The target is a phage tail collar domain-containing protein.

Target sequence: MSEFFLGQIMMTGFAFAPRYFAQCNGQLLPINQNQALFSLLGTRFGGNGSTTFALPEMRGRTPLGFSPSADANWQPAPLPIGQSSGAENVSLLPSNLPAHNHLLECSSTAGNNRGPSGRSFGTNASTSGPATALYAAPGTLVAMNPATVAQAGGSQPHPNLQPYTTLNFCIALSGIFPSRS

Starting nanobody, numbered sequentially along the chain: DVQLVESGGGLVQPGGSLRLSCAYSGSLGDNFAIDWYRQAPGKERELVAGIVIDRITNADSTNYADSVKGRFTISRDSAKNTVYLQMNSLKPEDTAVYYCNAQATRNGRVVNYWGQGTQVTVSS

Computed backbone of the complex, before any changes:
């Protein structure tokens, strides 16, 4: 393979761009010295389109196949060339948790102690008279001490990068002009 | 952060000369562009001249609008972090506010910075 298309992106295992290539480092190039490449890339990766345009920025990024605009209900959403997105870290919100609960448990034995340490609520049964009245109509409700159900978690961001190995991305600054058929 | 300061504007007679300066401060990295734009009263802002700077290769690239070719020259002084626009053979139609623009890549994106502008008036 001795020829490349102008604007072709190549992956390499070495840390430099070969002759006639540049690393994809988001750098600005002058249009007046790169008119053919500009006709292919435009400003899709940046630049003002009058004097400058940018090469793709691939450092620390994963390539993704482009998808032209389509139906508003399409999944995945349209992905034009040059778009960048994604996040290296993500924070979970309470709305991201599945439905769950925490049971409050008590003892099935009658209460027999005034101190809570090492104990659970018992029943209000009595062996010598009516049970103690413990319930009332709801009326005006008040919150128990908030510490009754302890808070957990801090919504700290977690990493969102898959396992990866880095390669070098280089773009051809010269080569065969790709014609449309 | 990055700041651009234009200077050198003023009143000049037709046929005269002025040199505008754009001093830039802060970090623009090793590869960036400095462009001069102008906006005449009642007209849209237009590119006048630009220079793409590569501090690694020192291979600068200049460009000019057709209306100023042969009359205006863009240059730089790397020691002073300044880009100059030498304007010769000035005409009344060169009357405008002249703005300096910088483009640089930051965090993988091309960012633009603008100066405040300097007035150039060509009239007798």
């Amino acid at each position: 393979m001795s020829e490349f298309f102008l604007g072709q992106i190549m992956m390499t295992g070495f840390a430099f761009a070969p002759r006639y290539f540049a690393q994809c480092n988001g750098q600005l190039l002058p249009i007046n010295q790169n008119q053919a490449l500009f006709s292919l890339l435009g400003t899709r990766f940046g630049g003002n389109g009058s004097t400058t345009f940018a090469l793709p920025e691939m450092r620390g990024r994963t390539p993704l196949g482009f998808s032209p605009s389509a139906d508003a209900n399409w999944q995945p959403a349209p992905l034009p060339i040059g778009q960048s997105s994604g996040a290296e870290n993500v924070s979970l919100l309470p709305s991201n948790l599945p439905a769950h609960n925490h049971l409050l448990e008590c003892s099935s034995t009658a209460g027999n102690n005034r101190g809570p340490s090492g104990r659970s609520f018992g029943t209000n049964a009595s062996t010598s008279g009516p049970a103690t009245a413990l319930y009332a109509a709801p009326g005006t409700l008040v919150a128990m001490n908030p510490a009754t159900v302890a808070q957990a978690g801090g919504s700290q961001p977690h990493p969102n990068l898959q396992p990866y190995t880095t390669l070098n991305f280089c773009i051809a600054l010269s080569g065969i002009f790709p014609s449309r058929s | 952060d990055v700041q651009l300061v234009e200077s050198g504007g003023g009143l000049v007679q037709p046929g005269g000369s002025l040199r505008l300066s754009c001093a830039y401060s802060g970090s623009l990295g090793d590869n960036f562009a400095i462009d001069w734009y102008r906006q005449a009263p009642g007209k849209e802002r237009e590119l006048v001249a630009g220079i793409v700077i590569d501090r690694i290769t020192n291979a600068d690239s200049t460009n000019y609008a057709d209306s100023v070719k042969g009359r205006f020259t863009i240059s730089r002084d790397s020691a002073k972090n300044t880009v100059y626009l030498q304007m010769n053979s000035l005409k009344p139609e060169d009357t405008a506010v002249y703005y300096c623009n910088a483009q640089a890549t930051r965090n993988g994106r091309v960012v633009n910075y603008w100066g405040q502008g300097t007035q150039v008036t060509v009239s007798s």

All structures and binding outcomes here are computed predictions, not measurements.

## Trial 1: D35H

If D35H is engineered into this binder, the target is predicted to find it a tighter partner. In CDR1, D35 hydrogen-bonds to target N48 and T51. H35 gives up the N48 bond but both bonds to and packs against T51, so the ring's added surface may be what helps. This variant becomes the running best.

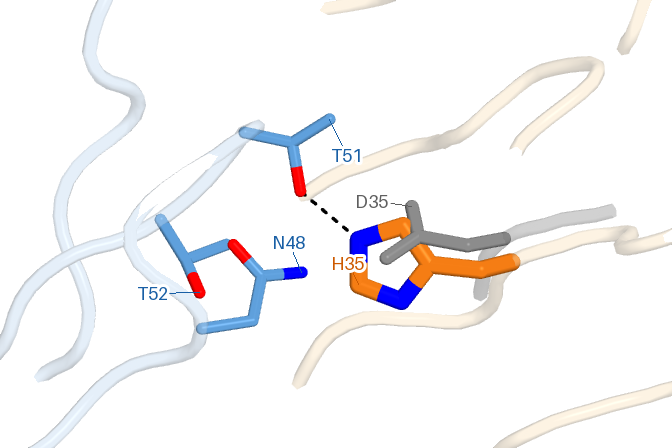
D35H beside target N48, T51 and T52, with the old side chain in gray, the new one in orange and target residues in blue. Throughout, dashed lines are the polar contacts of just the one model drawn; the discussion ignores those that don't recur across predictions.

## Trial 2: Q103N

After Q103N, predicted binding deteriorates sharply. In the running best, Q103 of CDR3 rests against target L28 and hydrogen-bonds to T52. With N103, the binder cannot be placed reliably. Asparagine has the same amide on a chain one carbon shorter, which suggests that reach matters. Q103 stays.

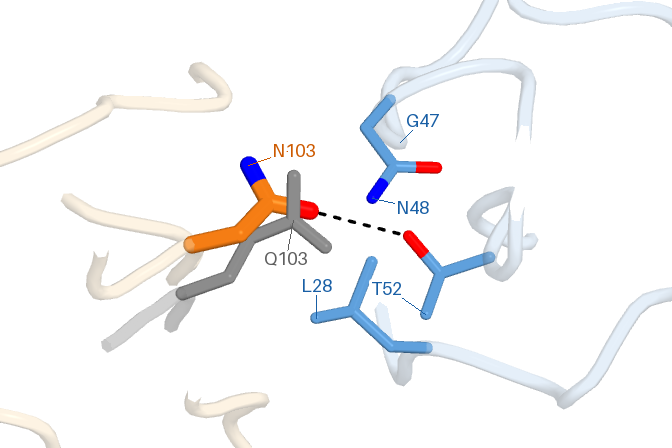
Q103N with target L28, G47, N48 and T52.

## Trial 3: I56S

The I56S variant looks, in the prediction, like a better binder than the running best. Neither residue at this CDR2 position makes lasting contact with the target, so the contacts do not explain the gain. S56 is carried forward.

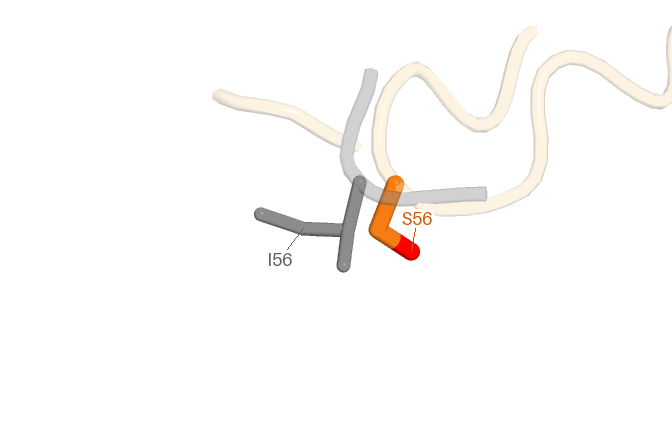
I56S, with no target residue near enough to be drawn.

## Trial 4: T105V, G108T and V110I

What T105V, G108T and V110I together produce is weaker predicted binding. In CDR3, T105 hydrogen-bonds to the backbone of target G26, whereas V105, lacking a hydroxyl, only grazes it. T108 adds packing against target E57, and I110 keeps the valine's contacts with target L28 and G46. The lost bond is a plausible cause, but no replacement is tested alone, and none is kept.

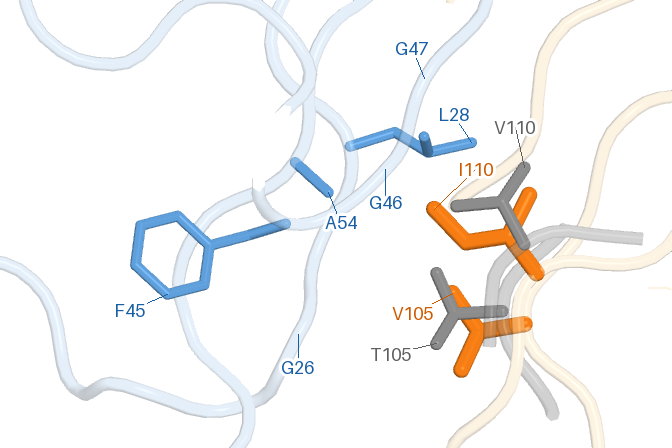
V110I and T105V near target G26, L28, G46 and their neighbours.

## Trial 5: V52Y

V52Y against the running best is roughly a tie in predicted binding. V52 in CDR2 packs against target P30, while Y52 also covers L28 and L29 and hydrogen-bonds to the L28 backbone. However, binder N31 loses its own bond to that backbone and its contact with target Q27. The gains and losses may cancel, and V52 stays.

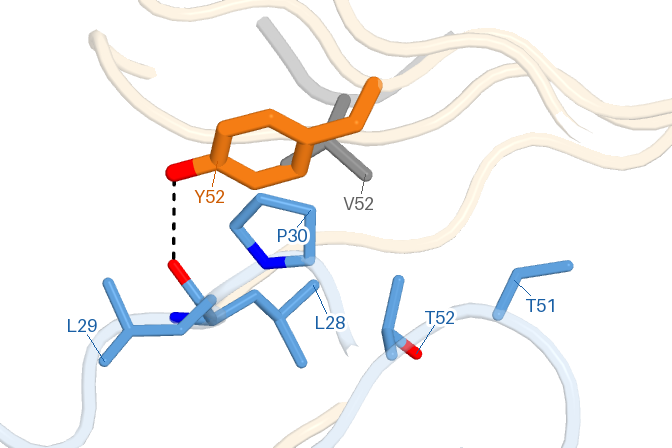
V52Y with target L28, L29, P30, T51 and T52.

## Trial 6: H35T

If H35T is built into the binder, the target is expected to find it a much looser partner. The histidine's bond and packing with target T51 give way to faint contact with N48 and T51. Threonine probably cannot extend a polar group as far as histidine or aspartate can. H35 is retained.

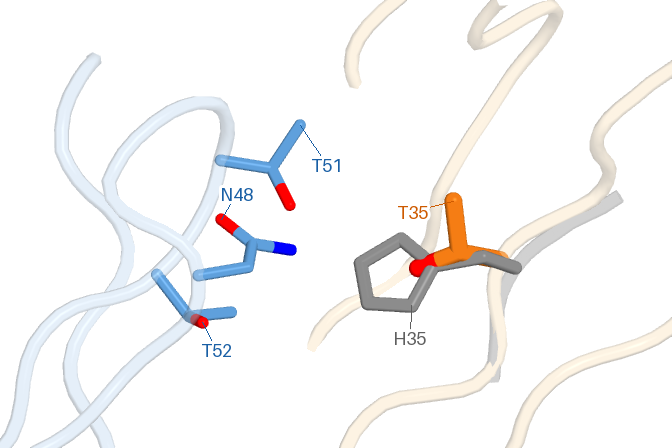
H35T with target N48, T51 and T52.

## Trial 7: F32W

After F32W, modelled binding deteriorates. Both aromatic residues at this CDR1 position merely brush target L28. Elsewhere, binder T62 loses its backbone hydrogen bond to target N32, and binder Q103 loses its packing against L28. The larger ring may shift how the binder sits, and it is not kept.

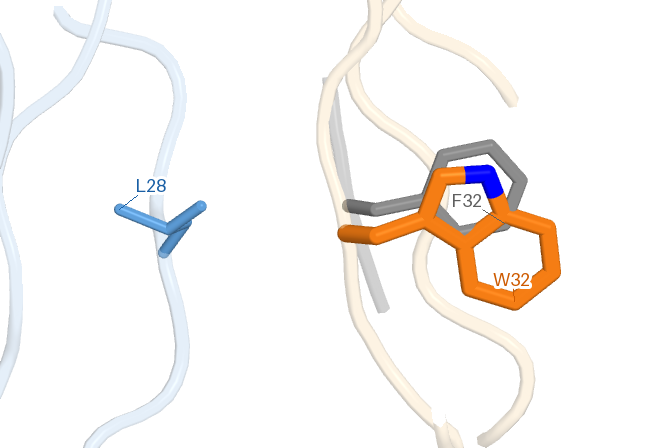
F32W beside target L28.

## Trial 8: Q103N

The Q103N variant, now made with S56 present, looks like a far worse binder than the running best in the prediction. The glutamine's contacts with target L28 and T52 again give way to an uncertain placement. S56 does not appear to offset the shorter side chain, and Q103 remains.

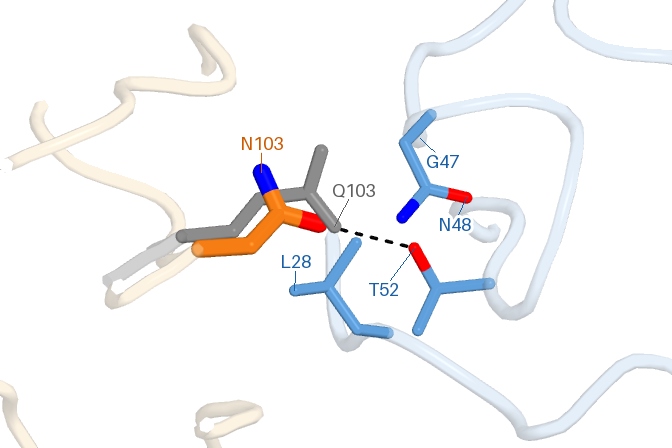
Q103N alongside target L28, G47, N48 and T52.

## Trial 9: V52F, T57S and Q103E

What V52F, T57S and Q103E jointly produce is tighter predicted binding. F52 spreads from the valine's contact with target P30 onto L28, L29 and T52. E103 keeps the glutamine's contacts, adds packing against target N48 and T52, and hydrogen-bonds to both the side chain and backbone of N48. Its carboxylate offers two acceptor oxygens, which may suit this cluster of donors. Position 57 in CDR2 has no stable target contact before or after.

Binder S61 also gains packing against target Q33, while binder N31 loses its contacts with target Q27 and L28. No single replacement can be credited, and all three enter the running best.

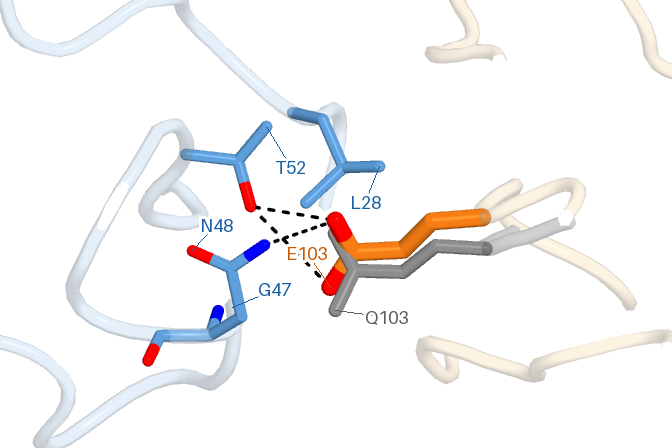
Q103E with target L28, G47, N48 and T52.

## Trial 10: E103S

For E103S against the running best, the predicted advantage goes to the running best by a wide margin. Serine loses the glutamate's bonds to target N48 and T52 and scarcely reaches L28. It appears too short for this site, so E103 stays.

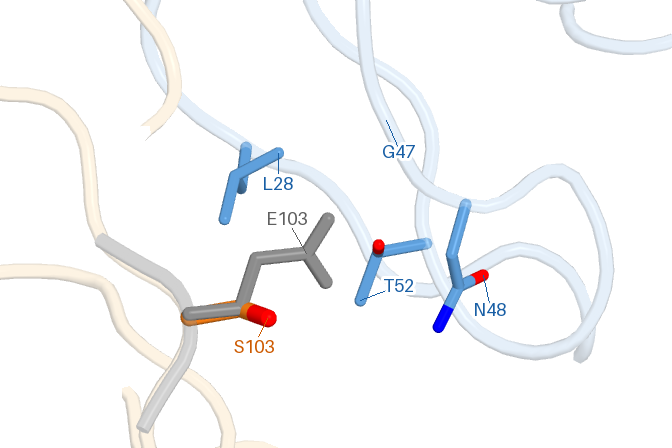
E103S with target L28, G47, N48 and T52.

## Trial 11: E103T, A104P and V110Y

If E103T, A104P and V110Y are engineered into CDR3, the target is predicted to find the binder a far looser partner. Beforehand, E103 bonds to target N48 and T52, A104 grazes target L28, and V110 lies against target L28 and G46. The variant has no dependable placement. Threonine's short reach, proline's backbone constraint or tyrosine's bulk could each contribute, and all three are dropped.

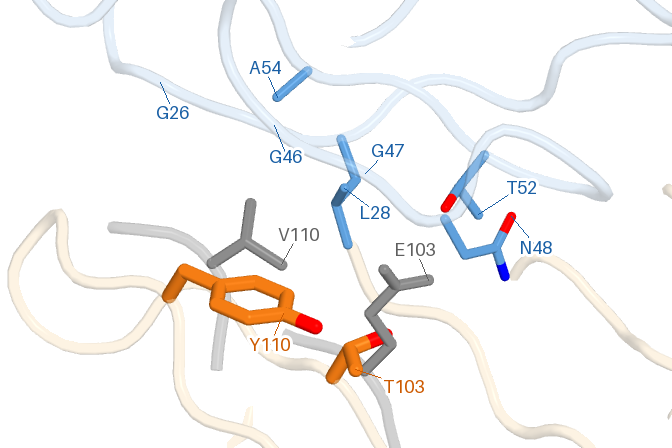
V110Y and E103T laid onto the earlier design's pose, near target L28, G46, N48 and T52.

## Trial 12: R109F

After R109F, computed binding remains comparable. R109 in CDR3 sits near target R61, which is also positively charged. F109 removes that pairing and packs against target E57 and R61, but binder T105 loses its bond to the target's G26 backbone. These effects may balance, and R109 stays.

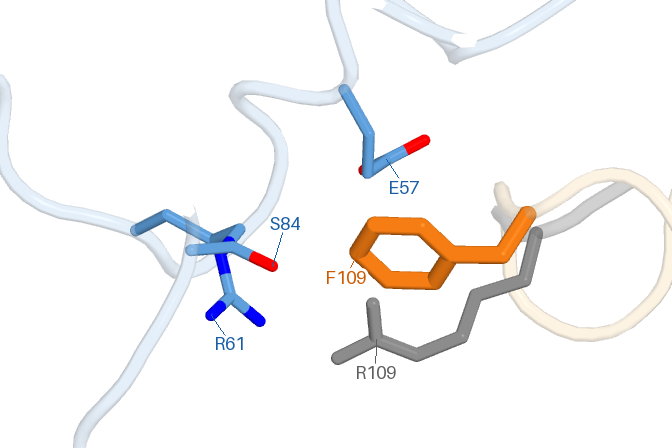
R109F with target E57, R61 and S84.

## Trial 13: V110F

The V110F variant is modelled as a worse binder than the running best. F110 still meets target L28 but trades G46 for G47 and N48. Binder T105 gains packing against target G26, yet binder E103 loses its packing against L28 and T52 and its bond to the N48 backbone. The ring seems to crowd the glutamate's site, and V110 is retained.

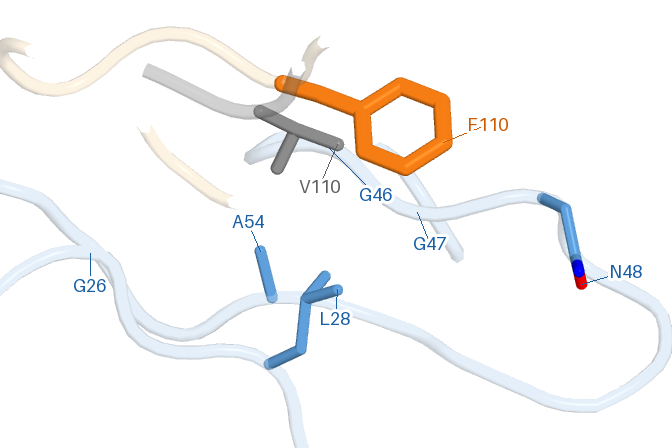
V110F among target G26, L28, G46, G47, N48 and A54.

## Trial 14: F52M, E103M and R109W

What F52M, E103M and R109W produce together is much weaker predicted binding. The replacements remove the ring lying across target L28 to P30, the carboxylate bonded to target N48 and T52, and the charge near target R61. No reliable complex emerges. Methionine's inability to reproduce the glutamate's bonds is one likely factor, though the effects cannot be separated. The running best is unchanged.

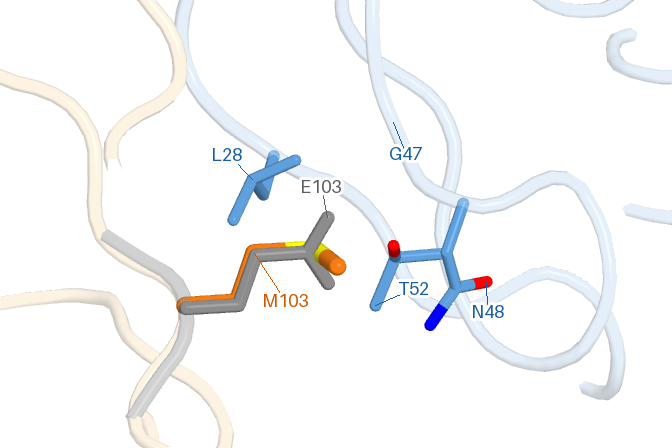
E103M laid onto the earlier design's pose, with target L28, G47, N48 and T52.

## Trial 15: E103D

For E103D against the running best, the predicted advantage lies with the running best. D103 keeps the packing against target L28 and the bond to T52, but loses the T52 packing and all contact with N48. Since the charge is the same, the shorter reach is the likely cause. E103 stays.

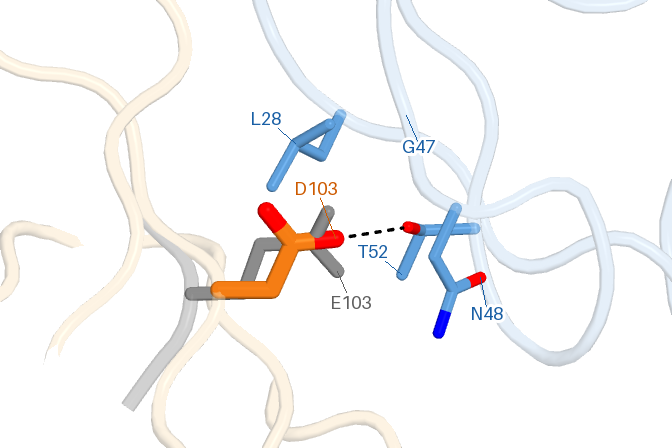
E103D with target L28, G47, N48 and T52.

## What the predictions favor

The overall best design comes from trial 9 and carries D35H, V52F, I56S, T57S and Q103E. It is predicted to bind far better than the starting nanobody, with a confidently modelled interface.

Final sequence: DVQLVESGGGLVQPGGSLRLSCAYSGSLGDNFAIHWYRQAPGKERELVAGIFIDRSSNADSTNYADSVKGRFTISRDSAKNTVYLQMNSLKPEDTAVYYCNAEATRNGRVVNYWGQGTQVTVSS

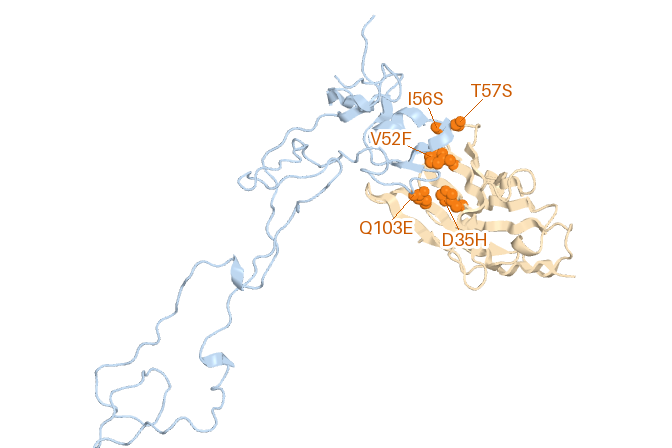
The whole final complex, with the target in pale blue, the binder in pale orange and side chains that differ from the start as orange spheres.

The predictions favor a long, polar side chain at binder position 103, where glutamate reaches target N48 and T52, and histidine at 35 against target T51. Phenylalanine at 52 covers the target's hydrophobic L28 to P30 stretch, although its benefit is not isolated and tyrosine only ties with valine. Serine is favored over isoleucine at 56 for reasons the contacts do not reveal.

Around these positions, binder framework residues S61, T62 and N63 hydrogen-bond to target N32, the hydroxyl-bearing T105 bonds to the target's G26 backbone, and the compact V110 fits against target L28 and G46. The predictions argue against shortening residue 103, placing threonine at 35, or introducing tryptophan at 32 or phenylalanine at 110. They favor reaching the target's polar groups without adding bulk that displaces the binder's key contacts.